Side-chain substitutions in a minibinder against a DUF1801 domain-containing protein

The target was a DUF1801 domain-containing protein.

Target sequence: MSSKQVTAHLAKLPQPQKSTLQELRKSILEVIPEAEEVISYGFPGYRINGKIICGFDAFKNHCSFFPHSSLVIPELEKELLNYKTSKGALQFAVDKPLPKSLVRKLIKTRMRLLAETK

Starting binder sequence: SAILEEYLAFLYDFKSILERIIRLERYVTRSEHEAAEGQLRYVEGLIEFARSLTDEDIESVMRRLQPAYDKFKRLLERAERRA

A model of the two together, with the target as the first chain:
């Protein structure tokens, strides 16, 4: 059910956003294949044990990755120098998917911080 | 723009609702508290990038968030009655 909802969400997007976020979706599932894909309050998200690990969406002029933590992006400041960032969101170009290695770092950092706050 | 100001007002109101739910931890379930925390992080991200959105993006986001806003507002009202 939830994966079908994410597929439907991506299907509505214009190119190149659609292709760019399909690549991001693939990268996320390679890192956390156990995650449940959901539409969490209007946006695609990835859930493990009731907690949202990350999410994304596309906009007219950029795509965004949401780490669902105010701590993930600041910890990765050096790795994110070429991206427009805030504490809660990372922007990338509509036609330039995030590299798989960067997606792995974002997700692994989020999961480590979650484990530390239990 | 008028649409941007409406959007920011909506997001800050949503943020306030979520923060109040989090402060009323004793009066919501653990699952509801966790959902509010997750939603708060998302809303904070939207606030930080609000100025980079087109008017069409803003209208789309507000429309998509309205059901979540309504759900959390009802949760807050319920939690406040219990407090």
């Amino acid at each position: 059910m939830s994966s079908k909802q994410v597929t439907a969400h991506l299907a509505k997007l214009p190119q190149p956003q659609k292709s760019t976020l399909q690549e991001l979706r693939k990268s996320i599932l390679e890192v956390i294949p156990e995650a449940e894909e959901v539409i969490s309050y209007g946006f695609p998200g990835y859930r493990i044990n009731g907690k949202i690990i990350c999410g994304f969406d596309a906009f007219k002029n950029h795509c965004s990755f949401f780490p669902h933590s105010s701590l993930v992006i600041p910890e990765l400041e050096k790795e994110l120098l070429n991206y427009k960032t805030s504490k809660g969101a990372l922007q990338f170009a509509v036609d330039k998917p995030l590299p798989k290695s960067l997606v792995r770092k974002l997700i692994k950092t989020r999961m480590r911080l979650l484990a530390e706050t239990k | 723009s008028a649409i941007l100001e409406e959007y920011l007002a909506f997001l800050y109101d949503f943020k306030s609702i979520l923060e109040r739910i989090i402060r009323l931890e004793r009066y919501v379930t653990r699952s509801e508290h966790e959902a509010a925390e997750g939603q708060l992080r998302y809303v904070e991200g939207l606030i930080e990038f609000a100025r980079s959105l087109t008017d069409e993006d803003i209208e789309s986001v507000m429309r998509r968030l309205q059901p979540a806003y309504d759900k959390f507002k009802r949760l807050l009202e319920r939690a406040e009655r219990r407090a």

All structures and effects described here were computed, and none was measured.

1. Changing Arg41 to Ser and Tyr42 to Phe, in helix 2 of the starting binder, had a strongly positive predicted effect. Arg41 had rested against target His68, whereas Ser41 met target Ser69 and hydrogen-bonded to its backbone, suggesting that a short polar side chain suited this loop. Phe42 retained the tyrosine's contacts with target Phe43, Phe66 and His68. The trial did not separate the substitutions, and both were carried into the reference, the best design so far.

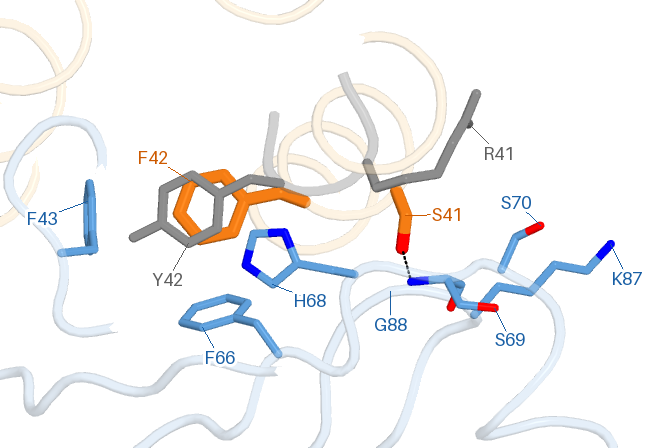
Arg41 to Ser and Tyr42 to Phe, with old side chains in gray, new ones in orange, and target residues including Phe43, Phe66, His68 and Ser69 in blue. Each close-up shows one of several predicted models, with close polar atoms joined by dashes; the text counts only contacts that most of the models share.

2. For Gly45 to Ile in helix 2, the predicted effect was negative. Glycine had only grazed target Ser86, Gly88 and Ala89, while isoleucine pressed against target Phe66 and Gly88. The binder shifted, gaining aromatic contacts but losing the links from its Glu34 and Ser41 to target Lys51 and Ser69. There was probably too little room for a branched side chain.

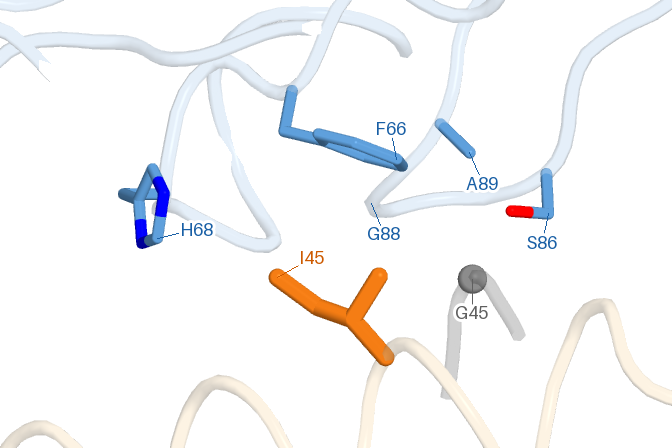
Gly45 to Ile beside target Phe66, Ser86, Gly88 and Ala89.

3. Substituting Gly38 to Ser in helix 2 produced a large positive predicted effect. Glycine had scarcely reached target His68, but serine formed a hydrogen bond with it, and binder Glu34 gained packing against target Lys51. The small hydroxyl-bearing side chain apparently gave the histidine a partner without crowding it. This variant became the reference.

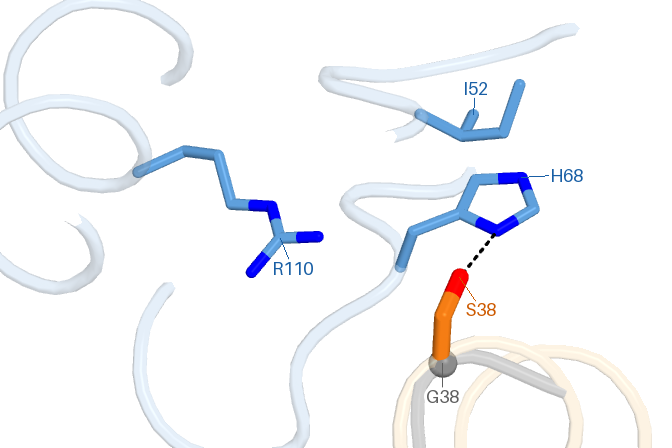
Gly38 to Ser with target Ile52, His68 and Arg110.

4. Leu53 to Tyr, in a binder loop, and Val61 to Gln, in helix 3, together had a negative predicted effect. Tyr53 kept target Phe59 and added His62, while Gln61 kept target Phe43 and added Phe59. However, binder Lys71 lost its hold on target Tyr41, and binder Arg64 its packing against target Gly42. A polar amide may have suited the aromatic surface less than valine did, though neither substitution was tested alone.

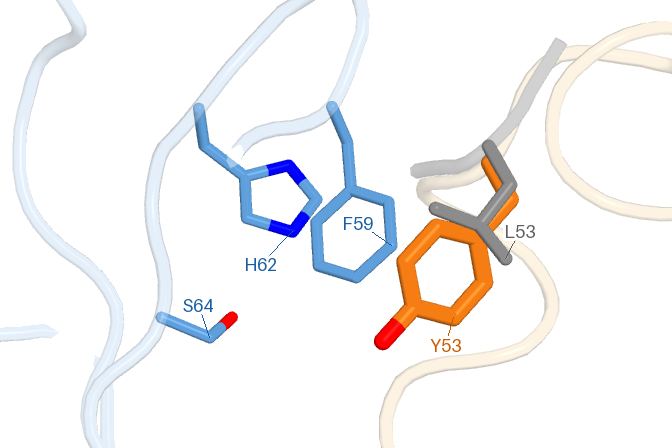
Leu53 to Tyr near target Phe59, His62 and Ser64.

5. The predicted effect of Arg30 to Glu in helix 2 was neutral. Arginine had only brushed target Thr117 and Lys118, and glutamate made no persistent contact. Charge seemed to matter little at this edge of the interface, and the reference was retained.

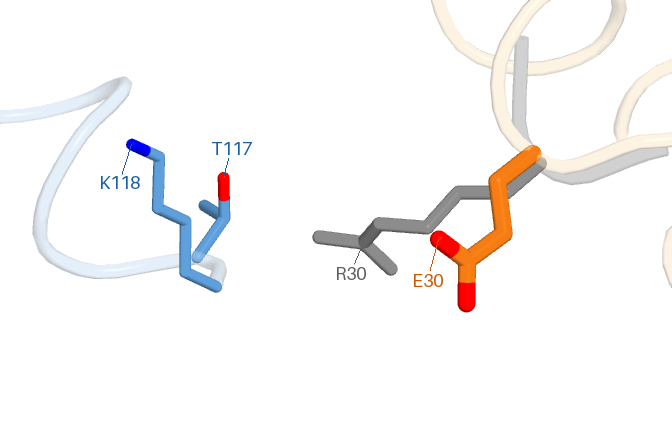
Arg30 to Glu with target Thr117 and Lys118.

6. Lys71 to Tyr in helix 3 had a negligible predicted effect. Lysine had packed against target Tyr41 and hydrogen-bonded to it, whereas tyrosine made only glancing contact. Binder Arg64 also stopped packing against target Gly42. These interactions therefore appeared dispensable.

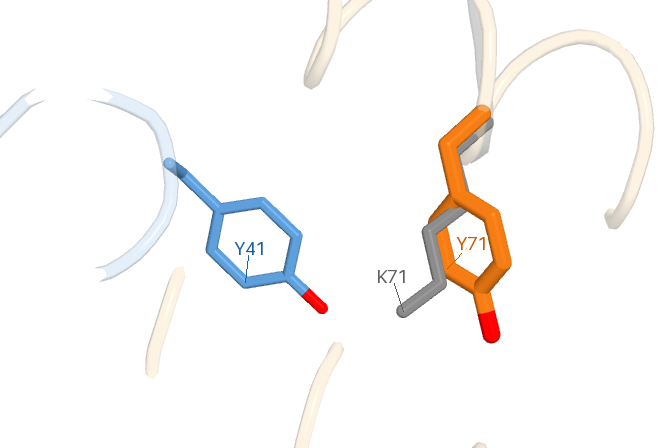
Lys71 to Tyr beside target Tyr41.

7. When Glu34 to Asp was combined with Phe49 to Ile in helix 2, the predicted effect was neutral. The salt bridge from binder position 34 moved from target Arg110 to Lys51. Phe49 had lain against target Lys84, Thr85, Ala89 and Gln91; isoleucine kept Gln91 and otherwise met target Phe59, His62 and Phe66. Both the acid and the hydrophobe seemed to find alternative partners, although opposing effects could have cancelled.

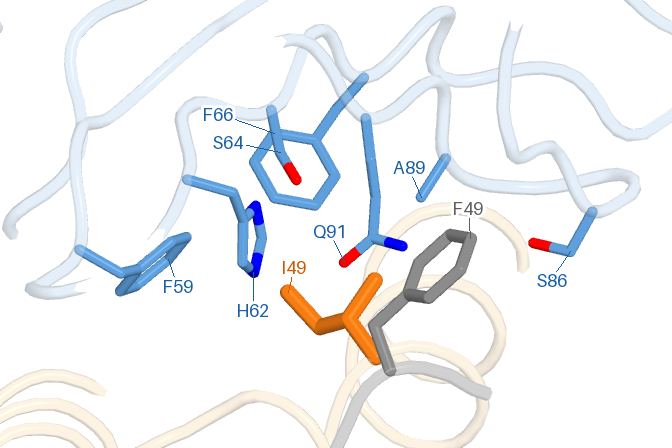
Phe49 to Ile among target Phe59, His62, Phe66, Ala89 and Gln91.

8. Changing Phe42 to Tyr in helix 2 had a negative predicted effect. Either ring lay against target Phe43, Phe66 and His68, although with tyrosine, binder Lys71 no longer packed against target Tyr41. The hydroxyl may have been costly to bury in this largely nonpolar patch. By undoing one substitution from the first trial, this variant supported a contribution from Phe42 itself.

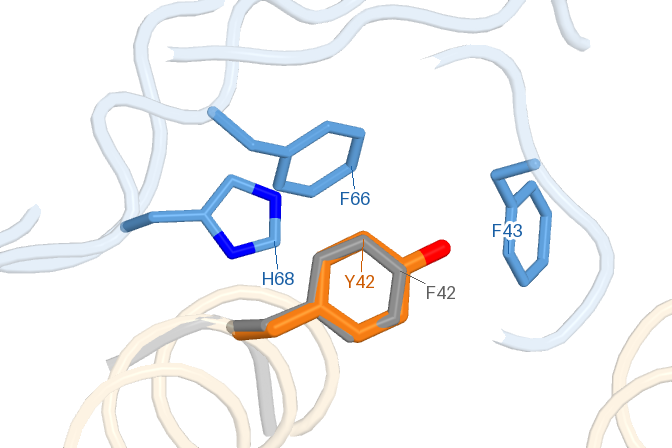
Phe42 to Tyr against target Phe43, Phe66 and His68.

9. With Phe42 to Met, the prediction was essentially unchanged. Methionine reached the same target residues, Phe43, Phe66 and His68, and binder Val61 gained contact with target Phe59. Taken with the tyrosine result, this suggested that nonpolar character mattered more here than an aromatic ring. The reference kept phenylalanine.

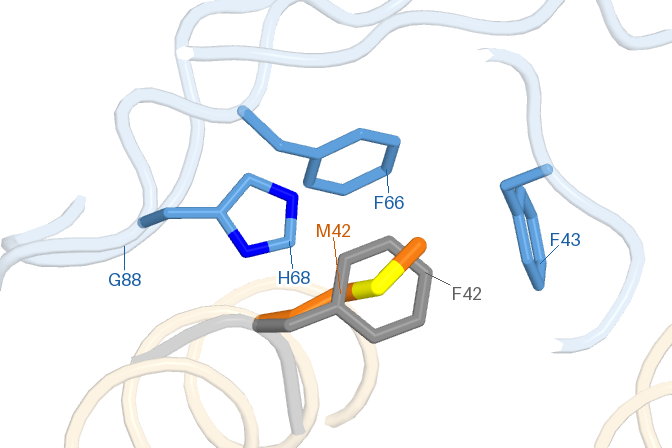
Phe42 to Met with target Phe43, Phe66, His68 and Gly88.

10. Pairing Leu46 to Asp in helix 2 with Arg64 to Glu in helix 3 gave a strongly negative predicted effect. Leu46 had packed against target Phe66, while Arg64 had contacted target Gly42 and Phe43, hydrogen-bonded to the Gly42 backbone and formed a salt bridge with target Asp57. The variant could not be placed reliably on the target, so its contacts were unknown. A charge beside Phe66 and repulsion from target Asp57 were both plausible causes, which the trial could not distinguish.

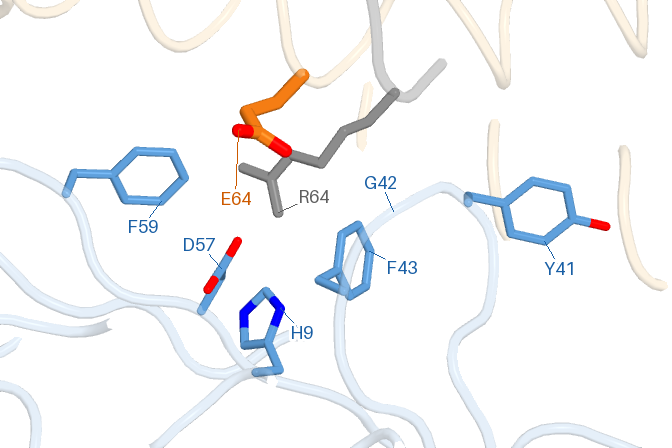
Arg64 to Glu near target Gly42, Phe43, Asp57 and Phe59.

11. Lys71 to Val in helix 3 was neutral in its predicted effect. Valine could not supply the lysine's hydrogen bond and hardly reached target Tyr41, which also lost contact with binder Gln39. As with tyrosine, the result implied that little depended on this lysine.

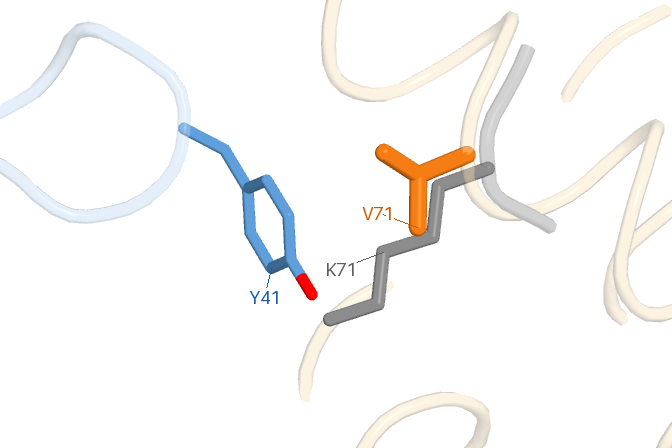
Lys71 to Val beside target Tyr41.

12. Arg30 to Lys in helix 2 and Ala68 to Leu in helix 3 jointly had no appreciable predicted effect. Lys30 stayed at the margin, near target Lys118, and Leu68 rested on target Tyr41 as alanine had. That tyrosine gained contact with binder Pro67 but lost binder Gln39 and Lys71, so the packing seemed to be redistributed without net benefit.

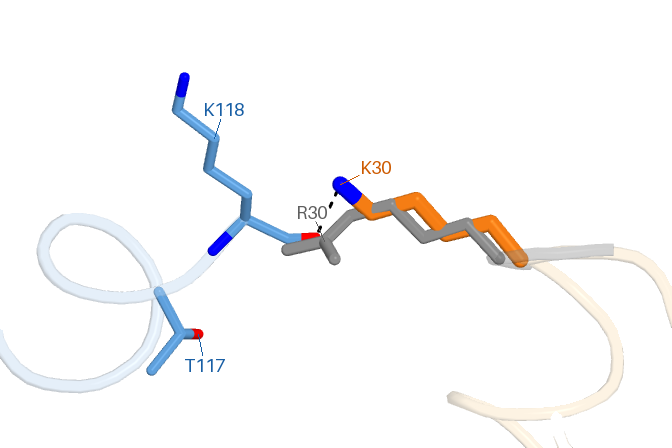
Arg30 to Lys with target Thr117 and Lys118.

13. For Ser52 to Glu in helix 2, the predicted effect was neutral. Serine had only skimmed target Asn61, His62 and Gln91, whereas glutamate formed a salt bridge with target Lys84 and a hydrogen bond with Gln91. The new bonds did not explain the outcome, though exposed polar groups often gain little by exchanging water for a protein partner.

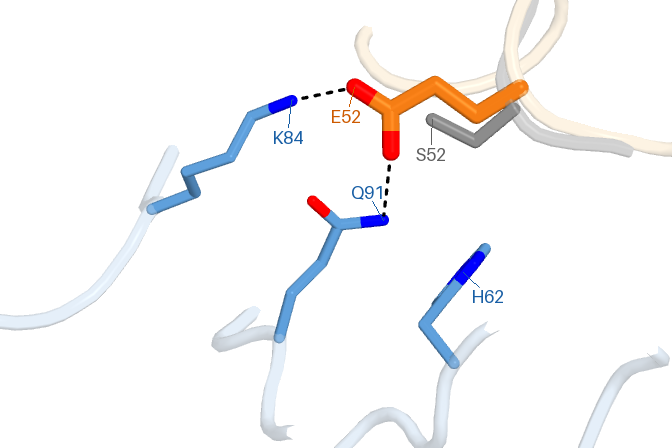
Ser52 to Glu near target His62, Lys84 and Gln91.

14. Combining Arg30 to Asp with Ser52 to Thr, both in helix 2, left the prediction about the same. Asp30 lost the arginine's faint contact with the target, while Thr52 hydrogen-bonded to target His62 and Gln91. Added polar bonds at binder position 52 again brought no evident advantage.

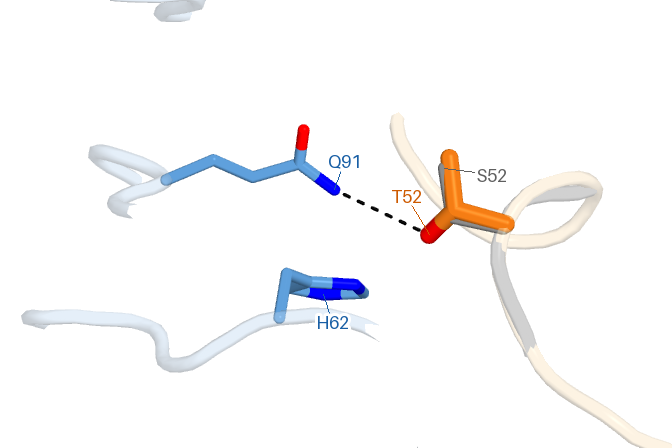
Ser52 to Thr with target His62 and Gln91.

15. Substituting Ser38 to Asn in helix 2 produced a large negative predicted effect. Asparagine hydrogen-bonded to target Arg110 in place of His68. Binder Ser41 also lost its bond to the backbone of target Ser69, and binder Glu34 its packing against target Lys51. The longer amide probably could not reproduce the geometry of serine, so polarity alone seemed insufficient.

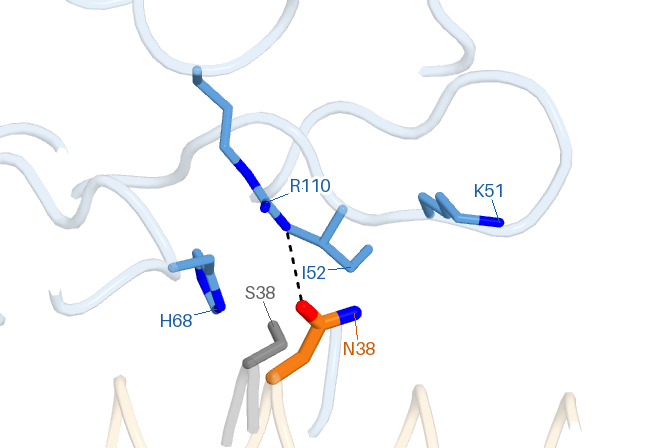
Ser38 to Asn among target Lys51, Ile52, His68 and Arg110.

16. The predicted effect of Arg30 to Tyr with Gly45 to Val, both in helix 2, was strongly negative. Tyr30 made no lasting contact, while Val45 pressed against target Gly88, which glycine had only grazed. Binder Ser38 lost its hydrogen bond to target His68, and binder Ser41 its packing there. Crowding by valine was the likelier cause, given the isoleucine result and the tolerance of position 30, but it was not tested alone.

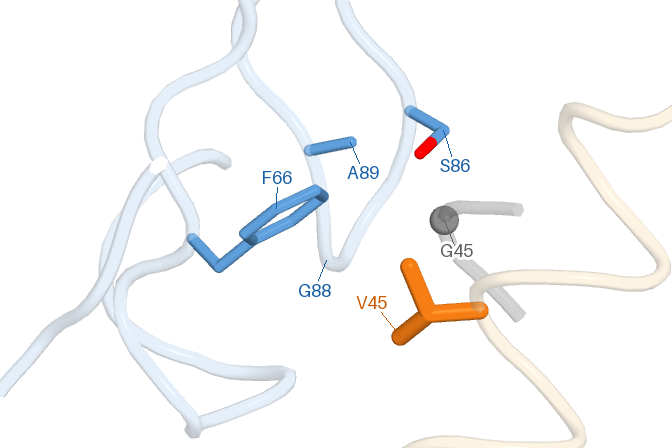
Gly45 to Val beside target Phe66, Ser86, Gly88 and Ala89.

The best design overall was that of trial 3, which carried Gly38 to Ser, Arg41 to Ser and Tyr42 to Phe. It ranked far above the starting binder, and its interface was predicted with confidence.

Final binder sequence: SAILEEYLAFLYDFKSILERIIRLERYVTRSEHEAAESQLSFVEGLIEFARSLTDEDIESVMRRLQPAYDKFKRLLERAERRA

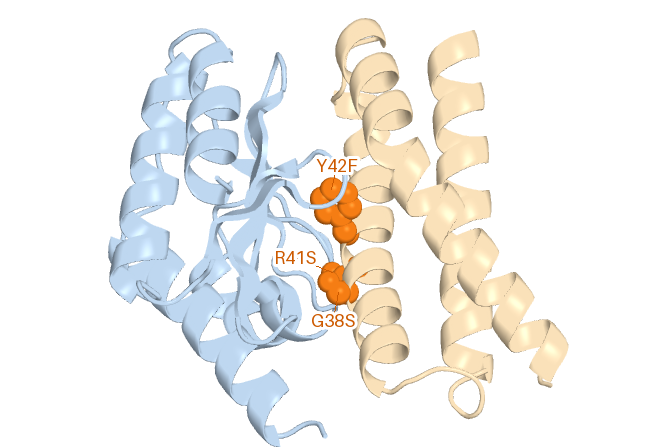
The final complex, with the target in pale blue, the binder in pale orange and the side chains that differ from the start as orange spheres.

The predictions favored a binder whose helix 2 offered small polar side chains to the target loop at His68 and Ser69. Serine outperformed glycine and asparagine at binder position 38, and Ser41 bonded to the same loop, although its separate contribution remained untested. Binder position 42 was best served by a nonpolar residue, phenylalanine or methionine, against target Phe43, Phe66 and His68, and position 45 by glycine opposite target Gly88.

In the favored model, binder Leu46, Leu53, Val61, Leu65 and Phe72 covered the aromatic surface formed by target Tyr41, Phe43, Phe59 and Phe66, and binder Arg64 paired with target Asp57. Binder positions 30, 52 and 71 tolerated changes without gain, as did 34, 49 and 68 in paired substitutions. The predictions disfavored asparagine at binder position 38, tyrosine at 42, branched side chains at 45, the combination of Tyr53 with Gln61, and acidic residues introduced together at 46 and 64.